# A nanobody against a strand-rich methyltransferase surface

A tryptophan in a β-strand is the most distinctive feature of this site, offering a broad aromatic face to whatever settles against it. Around it lie lysines, a histidine, an isoleucine pair and a methionine-rich loop, so the surface mixes grease with positive charge. The target is 3-demethylubiquinone-9 3-methyltransferase from Hyphomicrobiales, possibly only one domain of it. The binder is a nanobody, a single antibody domain that makes contact mostly through three loops, CDR1, CDR2 and CDR3.

Everything here, structures and outcomes alike, is computed by a structure prediction model; no assay has measured any of it.

Target sequence: MKVLANIDFDGDCREAFTSYAEIVGGEIKAMISHRDMPGMAGDVQEDQKDRIIHAWIDIGDQALMGQDMQDFSGRKGMGVTVAADTKDEAKRIFDALADGGSVQIPFGEQPWSKGFGLLNDRWGVTWVIDTADAA

Starting nanobody: EVQLQASGGGLVQPGGSLRLSCAASGITSDIIYMSWYRQAPGKQREVVATIFARGITLYQDSVEGRFTISRDMAKNTVYLQMNSLKPEDTAVYFCNALVVSSDGKEYWGQGTQVTVSS

In silico complex, binder last:
């Protein structure tokens, strides 16, 4: 069994996923637009051809998928958690994702974590950033 | 190594149907997408249908409504159900796959001939 998350956007998937891959050290394995598939799926107007049909980034042995959804209605009650190996790396990721977004819980120590924070990034995706304990 | 085996081609009259199969073996990482392509004599190879990992399907305009791509995840097999076949559908049909571990390299199967003729 494999569980993979898919994050839907309304035109921002390429920009968001490119930024995510850079920030978390992932690799873009697919970034397929309607322009990459000419003659497929009917009447896509020119200003919609750069919307993403399917995006895939690898992050170690894990992955995220994304797309620009035709009937996008927003995101509610979901988020992505990153547990970085060190507090310094978690802080870096937190600050990079929070740039242009909003901070719900500032990154800092908690009774359960050496470094934890909650943010919404500039594309409206919610992130929990945590620090994994090193042995 | 990933190997793809396409089958199910044949000779059929206009208006007829065929079902192509493409079995994948040697899959050791996630499949990003699988596609059917076709190549008619003297023409360039063209994509016909694609199924992505999340189950989204896309079709070339000329086959939409007539062809259906589907997938059996337990057998790592994709199918192309081709209905209402026309002489212009005559071609060698190929399947391909993009997998995570290939770093953008697509794997290709050998083709299977579809001939639509009176």
């Amino acid at each position: 069994m494999k569980v993979l998350a898919n994050i839907d956007f309304d035109g921002d998937c390429r920009e968001a996923f490119t930024s995510y891959a850079e920030i978390v050290g992932g690799e873009i394995k697919a970034m397929i637009s309607h322009r990459d598939m000419p003659g497929m799926a009917g009447d896509v107007q020119e200003d919609q051809k750069d919307r993403i049909i399917h995006a895939w980034i690898d992050i170690g042995d894990q992955a995220l998928m994304g797309q620009d959804m035709q009937d996008f209605s927003g995101r509610k009650g979901m988020g992505v958690t990153v547990a970085a190996d060190t507090k310094d790396e978690a802080k870096r990721i937190f600050d990079a994702l929070a740039d242009g977004g909003s901070v719900q819980i500032p990154f800092g120590e908690q009774p359960w974590s050496k470094g934890f924070g909650l943010l919404n990034d500039r594309w409206g995706v919610t992130w929990v950033i945590d620090t994994a304990d090193a042995a | 190594e990933v190997q793809l085996q396409a089958s199910g081609g044949g000779l059929v009259q206009p208006g007829g149907s065929l079902r192509l199969s493409c079995a994948a073996s040697g899959i050791t990482s996630d499949i990003i997408y699988m596609s059917w392509y076709r190549q008619a004599p003297g023409k360039q190879r063209e994509v016909v249908a694609t199924i992505f990992a999340r189950g989204i399907t896309l079709y070339q305009d000329s086959v939409e409504g007539r062809f259906t791509i589907s997938r059996d995840m337990a057998k790592n097999t994709v199918y192309l159900q081709m209905n209402s076949l026309k002489p212009e559908d005559t071609a060698v049909y190929f399947c391909n796959a993009l997998v995570v571990s290939s770093d953008g390299k697509e794997y290709w199967g050998q083709g299977t001939q579809v001939t639509v003729s009176s």

Numbering runs sequentially along each chain, not by an antibody scheme. Every substitution is in the nanobody.

In the starting model, CDR1 and CDR3 approach the target's Trp56: the nanobody's Asp30, Ile32 and Val100 all pack against it, as does Ala53 from CDR2. Asp30 also forms a salt bridge with the target's Lys2, and Asp103 forms one with its Lys29. CDR2 covers the middle of the site, where Phe52 lies against the target's Ile32, Ile53 and His54. Each trial below alters the reference, meaning the best design up to that point.

## 1. Asp30Trp with Asp103Asn

Both substitutions remove a negative charge. Asp30, in CDR1, packs on the target's Lys2 and Trp56 and forms a salt bridge with Lys2. Asp103, in CDR3, pairs with Lys29 but also sits near Glu27, a like charge.

The double variant neither outperforms nor underperforms the reference in silico, so the starting design remains the reference. Trp30 now packs on the target's Leu4 and Trp56, while Asn103 keeps a hydrogen bond to Lys29. New aromatic contact may offset the lost charge pairing, though the two effects cannot be separated here.

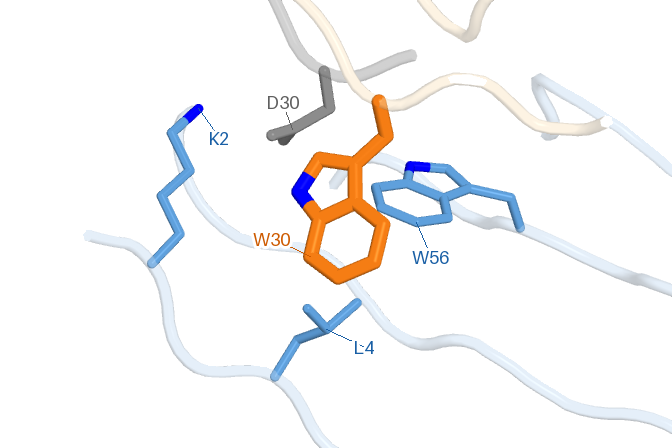
Close-up of Asp30Trp, with the old side chain in gray, the new one in orange and the target's Lys2, Leu4 and Trp56 in blue. Throughout, dashed lines are the polar contacts of just the one model drawn; the text counts only contacts that most of the models share.

## 2. Tyr59His

Tyr59 lies at the end of CDR2, where its backbone hydrogen-bonds with the backbone of the target's Ala41. Its side chain has no listed contact. The substitution exchanges a phenol for a smaller, more polar ring.

His59 is a better predicted binder, and the variant becomes the reference. The backbone pairing with Ala41 is unchanged and no other contact shifts, so the contacts do not explain the gain.

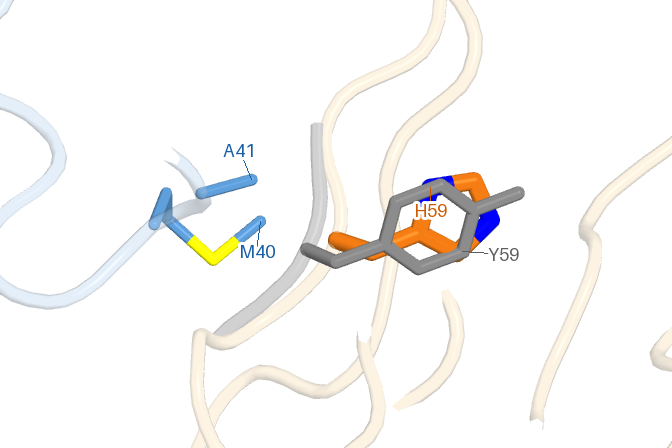
Close-up of Tyr59His, with the target's Met40 and Ala41.

## 3. Ile31Lys with His59Tyr

One substitution puts a lysine in CDR1, at a position whose isoleucine has no steady contact with the target. The other restores the starting tyrosine at 59, keeping in mind that the residue there meets Ala41 through its backbone.

The pair is predicted to be severely damaging, and the reference stands. The model no longer settles on a binding arrangement it trusts, so there are no new contacts to interpret. Since Tyr59 was present in the starting design, which did have a usable pose, suspicion leans towards Lys31, but this trial alone cannot prove it.

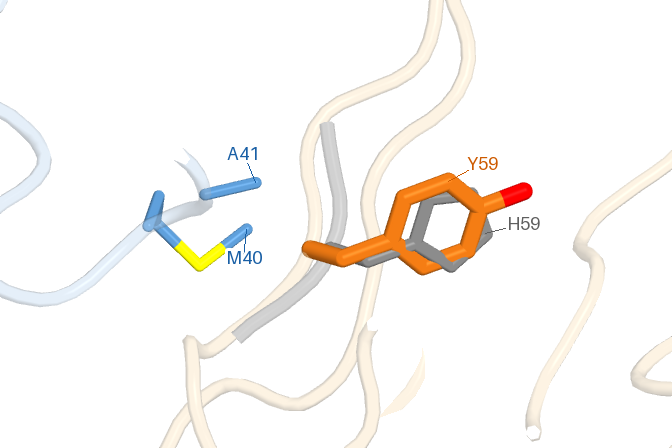
Close-up of His59Tyr, laid onto the earlier design's pose, with the target's Met40 and Ala41.

## 4. Phe52His with Asp103Glu

Phe52 sits in the middle of CDR2 and packs on the target's Ile32, Ile53 and His54. Histidine keeps a ring there but makes it smaller and more polar. At 103, glutamate preserves the negative charge that pairs with Lys29 and lengthens the side chain.

This combination underperforms the reference by a wide margin in silico and is not carried forward. The predicted complex loses its definition, leaving no reliable contacts for either new residue. A more polar ring may suit the isoleucines poorly, but the longer acid at 103 could also contribute.

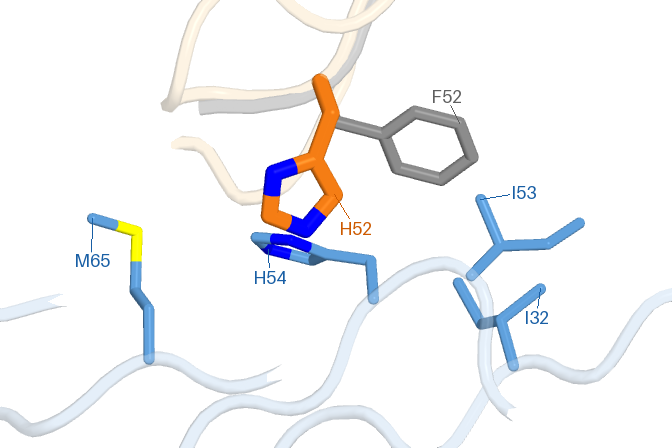
Close-up of Phe52His, laid onto the earlier design's pose, with the target's Ile32, Ile53, His54 and Met65.

## 5. Ile31Lys

Here the CDR1 lysine is tried alone, with His59 left in place. Ile31 has no steady contact with the target, although its neighbours in the loop reach Lys2, Lys29 and Trp56.

Even alone, Lys31 is predicted to be severely damaging, and the reference is kept. Once more the model offers no dependable pose. The old residue's contacts cannot account for so large a drop; a possible reason is that the new positive charge is unwelcome close to a patch that already contains two target lysines.

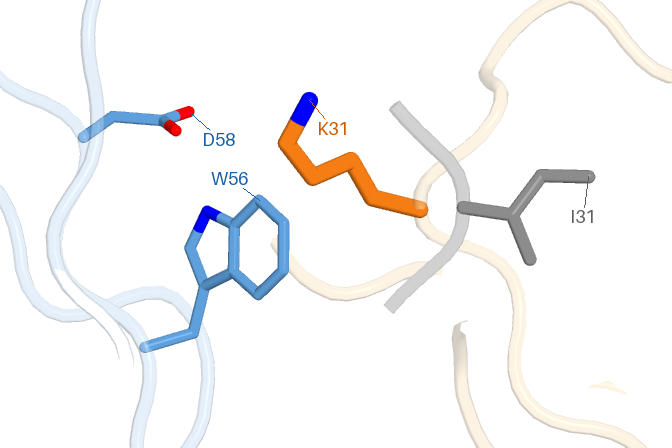
Close-up of Ile31Lys, with the target's Trp56 and Asp58.

## 6. Phe52Gln

This trial returns to the centre of CDR2 with a single change. Phe52 lies against the target's Ile32, Ile53 and His54; glutamine has some length but no aromatic ring, and it ends in a polar amide.

Gln52 makes a far poorer predicted binder, so Phe52 stays. The binding arrangement is again too uncertain to yield contacts. The likely cost is that of replacing a large nonpolar surface with a polar one against two isoleucines.

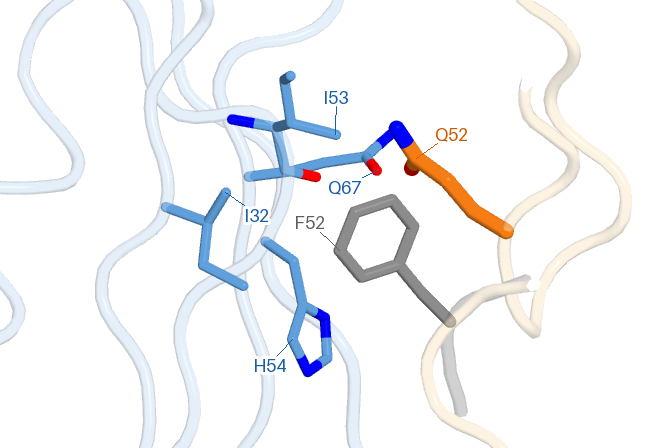
Close-up of Phe52Gln, with the target's Ile32, Ile53, His54 and Gln67.

## 7. Tyr33Ser

Tyr33, in CDR1, packs on the target's Ile32. Serine keeps a hydroxyl but removes the aromatic ring, leaving a very short side chain.

The variant underperforms the reference in silico, though it retains a readable pose, and the reference does not change. Ser33 has no steady contact with the target. Elsewhere, Arg54 loses its hydrogen bond to the target's His54 and Asp103 its salt bridge with Lys29, while Ile32, Thr50 and Phe52 pick up packing on Ala30 or Met37 of the target. The missing ring probably leaves the target's Ile32 less well covered.

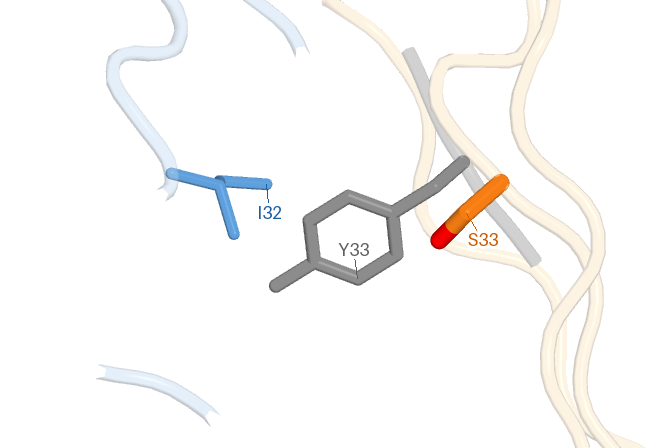
Close-up of Tyr33Ser, with the target's Ile32.

## 8. Phe52Asn

Asparagine now replaces Phe52, the residue packed on the target's Ile32, Ile53 and His54. It is shorter than glutamine and equally polar.

The change is predicted to be severely damaging, and it is dropped. No trustworthy pose emerges, hence no contacts for Asn52. Loss of both bulk and nonpolar character is the probable reason.

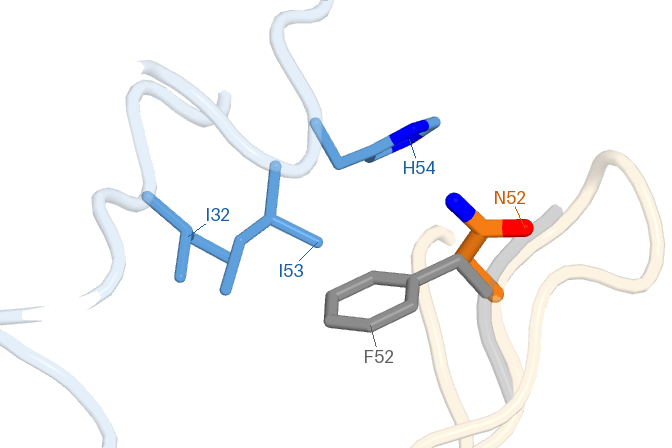
Close-up of Phe52Asn, laid onto the earlier design's pose, with the target's Ile32, Ile53 and His54.

## 9. Leu58Ile

Leu58, in CDR2, packs on the target's Met37, Met40 and Ile53. Isoleucine has the same number of carbons, branched closer to the backbone.

The substitution is predicted to be tolerated, with no meaningful difference from the reference, which is retained. Ile58 still packs on Met37 and Met40, and exchanges Ile53 for Ala41. One greasy side chain seems able to stand in for another of equal size here.

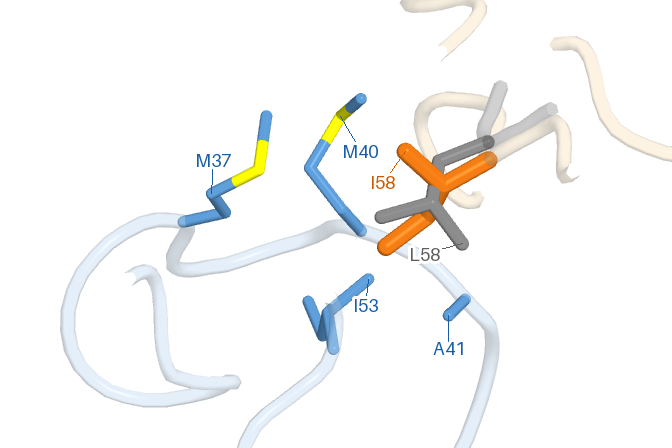
Close-up of Leu58Ile, with the target's Met37, Met40, Ala41 and Ile53.

## 10. Ile32Leu

The nanobody's Ile32, in CDR1, packs on the target's Lys29 and Trp56. Leucine is again an isomer, so size and polarity barely change.

This time the swap gives a poorer predicted binder, and Ile32 remains. Leu32 touches the same two target residues, but Asp103 loses its salt bridge with Lys29 and Arg54 its hydrogen bond to His54; the backbone of Ser101 gains one to Lys29. The altered branching may disturb the neighbouring contacts, an inference more than an explanation.

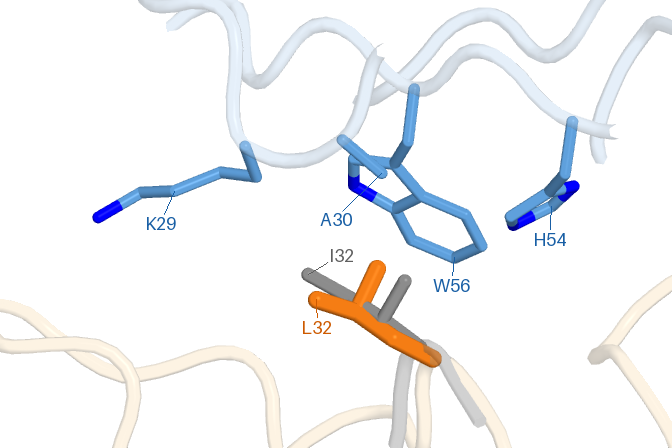
Close-up of Ile32Leu, with the target's Lys29, Ala30, His54 and Trp56.

## 11. Thr50Trp

Thr50, at the start of CDR2, makes only marginal contact with the target's Met37 and Met40. Tryptophan offers far more surface, in principle enough to cover those methionines.

Trp50 underperforms in silico, and the reference holds. It does pack on Met37, so added contact has not brought a predicted gain. Its bulk may be hard to accommodate where a small residue sat.

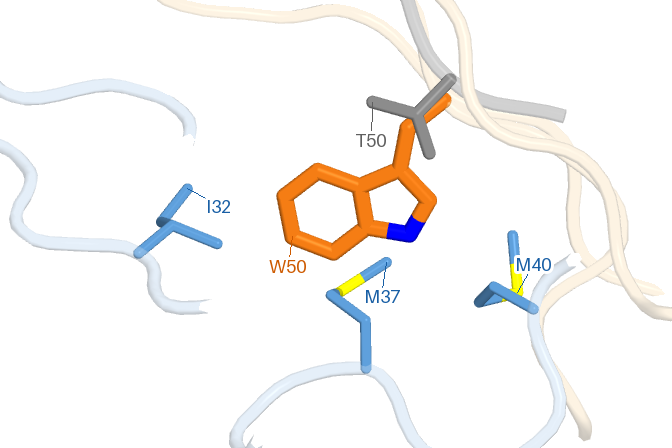
Close-up of Thr50Trp, with the target's Ile32, Met37 and Met40.

## 12. Phe52Val

Valine is a nonpolar replacement for Phe52, which packs on the target's Ile32, Ile53 and His54. It therefore tests size while keeping the greasy character.

Val52 is predicted to be severely damaging, and Phe52 is kept. The modelled complex again becomes too uncertain to read. Nonpolar character alone is evidently not enough in the model; the lost size and aromatic ring probably matter too.

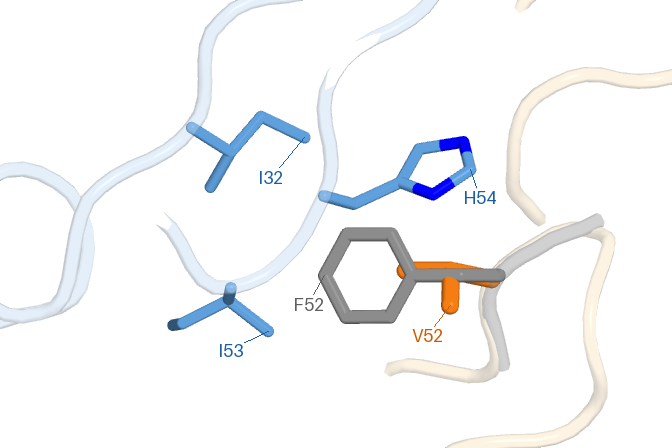
Close-up of Phe52Val, with the target's Ile32, Ile53 and His54.

## 13. Arg54Ser

The nanobody's Arg54, in CDR2, looks well employed. It hydrogen-bonds to the target's His54, Gln67 and the backbone of Ile53, and packs on His54, Met65 and Gln67. Serine gives up the charge and most of the length.

The substitution is predicted to be advantageous, and Ser54 joins His59 in the new reference. Ser54 packs only on Met65, while Thr50 and Phe52 gain packing on Met37. A contact tally would have favoured arginine, so the contacts do not readily explain the result; relief from holding a long, charged side chain in place is one possibility.

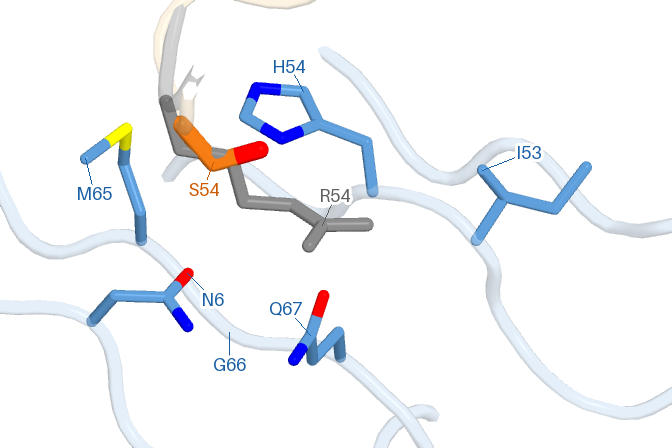
Close-up of Arg54Ser, with the target's Asn6, Ile53, His54, Met65, Gly66 and Gln67.

## 14. Gly104Ser

Gly104, in CDR3, has no steady contact with the target. Serine adds a small hydroxyl-bearing side chain beside Asp103.

The two designs are predicted to bind about equally well, and the reference is unchanged. Ser104 gains a hydrogen bond to Lys29, but packing disappears between Asp30 and Lys2, and between Met37 and both Thr50 and Phe52. The new polar contact may simply be offset by those losses.

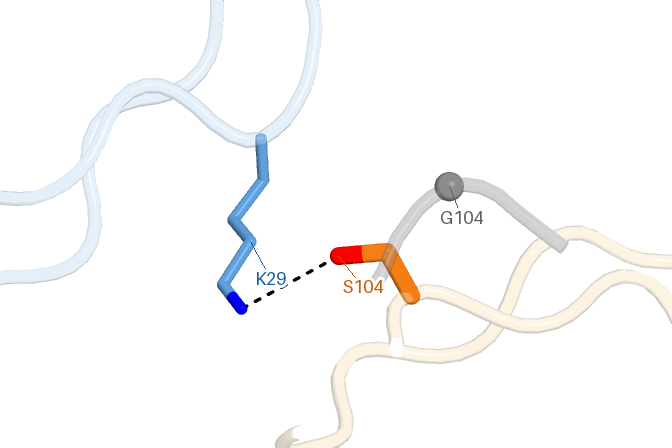
Close-up of Gly104Ser, with the target's Lys29.

## 15. Leu98Tyr

Leu98, in CDR3, has only a glancing contact with the target's Lys29. Tyrosine brings a larger, aromatic side chain with a hydroxyl.

Tyr98 is predicted to be tolerated, with no clear gain or loss, so the reference keeps Leu98. The new side chain hydrogen-bonds to the backbone of Lys29, yet Asp103 loses its salt bridge with that same lysine. One polar interaction appears to be traded for another.

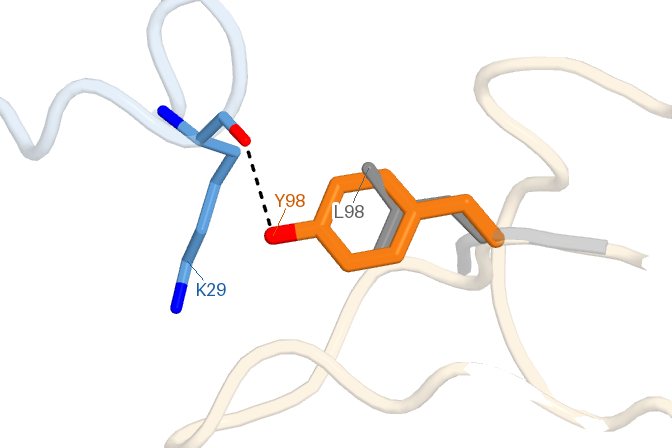
Close-up of Leu98Tyr, with the target's Lys29.

## 16. Ile56Arg with Leu58Val

Both substitutions fall in CDR2. Ile56 makes slight contact with the target's Ile53 and Gln67, while Leu58 packs on Met37, Met40 and Ile53. The first introduces a long, charged side chain; the second trims a nonpolar one.

Together they outperform the reference in silico and are carried forward. Arg56 hydrogen-bonds to Gln67 and to the backbone of Ile53 and Asp68, and packs on Ile53. Val58 keeps all three of the old contacts and adds Ala41. The new polar contacts of Arg56 are a plausible source of the gain, but neither substitution was tried alone.

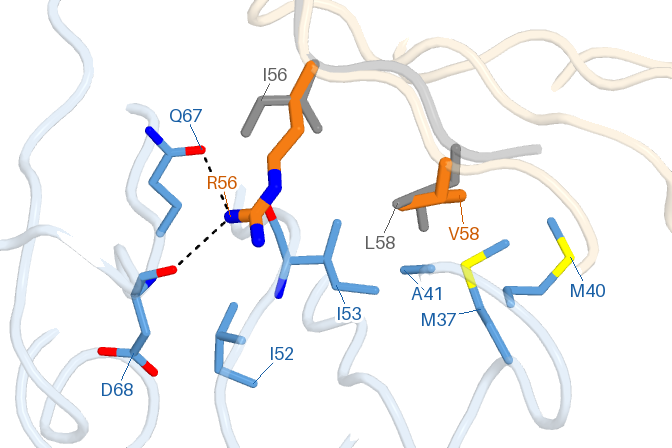
Close-up of Leu58Val and Ile56Arg, with the target's Met37, Met40, Ala41, Ile52, Ile53, Gln67 and Asp68.

## The best design

The best design carries Arg54Ser, Ile56Arg, Leu58Val and Tyr59His. It is a far better predicted binder than the starting nanobody, and its modelled interface earns moderate confidence.

Final nanobody: EVQLQASGGGLVQPGGSLRLSCAASGITSDIIYMSWYRQAPGKQREVVATIFASGRTVHQDSVEGRFTISRDMAKNTVYLQMNSLKPEDTAVYFCNALVVSSDGKEYWGQGTQVTVSS

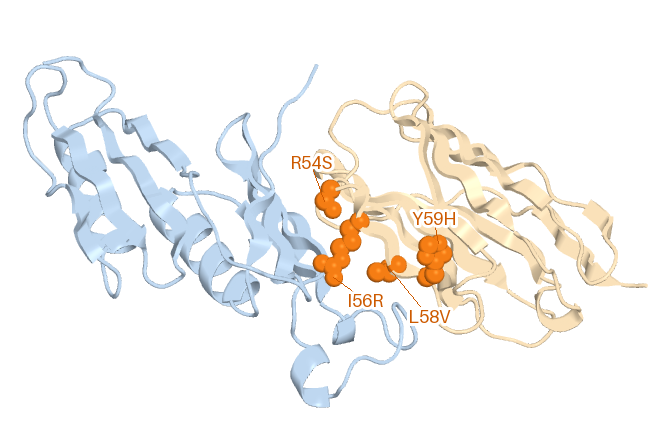
The whole final complex, with the target in pale blue, the nanobody in pale orange and the side chains that differ from the start as orange spheres.

## What this target wants from a binder

The predictions favor a large, nonpolar aromatic side chain at nanobody position 52, against the target's Ile32, Ile53 and His54. Glutamine, asparagine and valine each fail badly there alone, and histidine fails in a pair. In CDR1, they favor isoleucine at 32, facing Lys29 and Trp56, and tyrosine rather than serine at 33, over the target's Ile32. Lysine at 31 is best avoided.

Along the rest of CDR2, a small residue is preferred to tryptophan at 50, serine to arginine at 54, and histidine to tyrosine at 59, the last without a reason visible in the contacts. Position 58 suits a medium-sized nonpolar side chain near Met37 and Met40. Arginine at 56 looks promising for its reach to Gln67 and the nearby backbone, though its benefit was seen only alongside Val58.

The charged edge is more forgiving. Replacing Asp30 and Asp103 together costs nothing clear, and new hydrogen bonds to Lys29 from positions 98 or 104 bring no clear gain. The broader lesson is to protect the nonpolar centre first and not to judge a substitution by its number of contacts: Arg54 had many, and the model still prefers serine.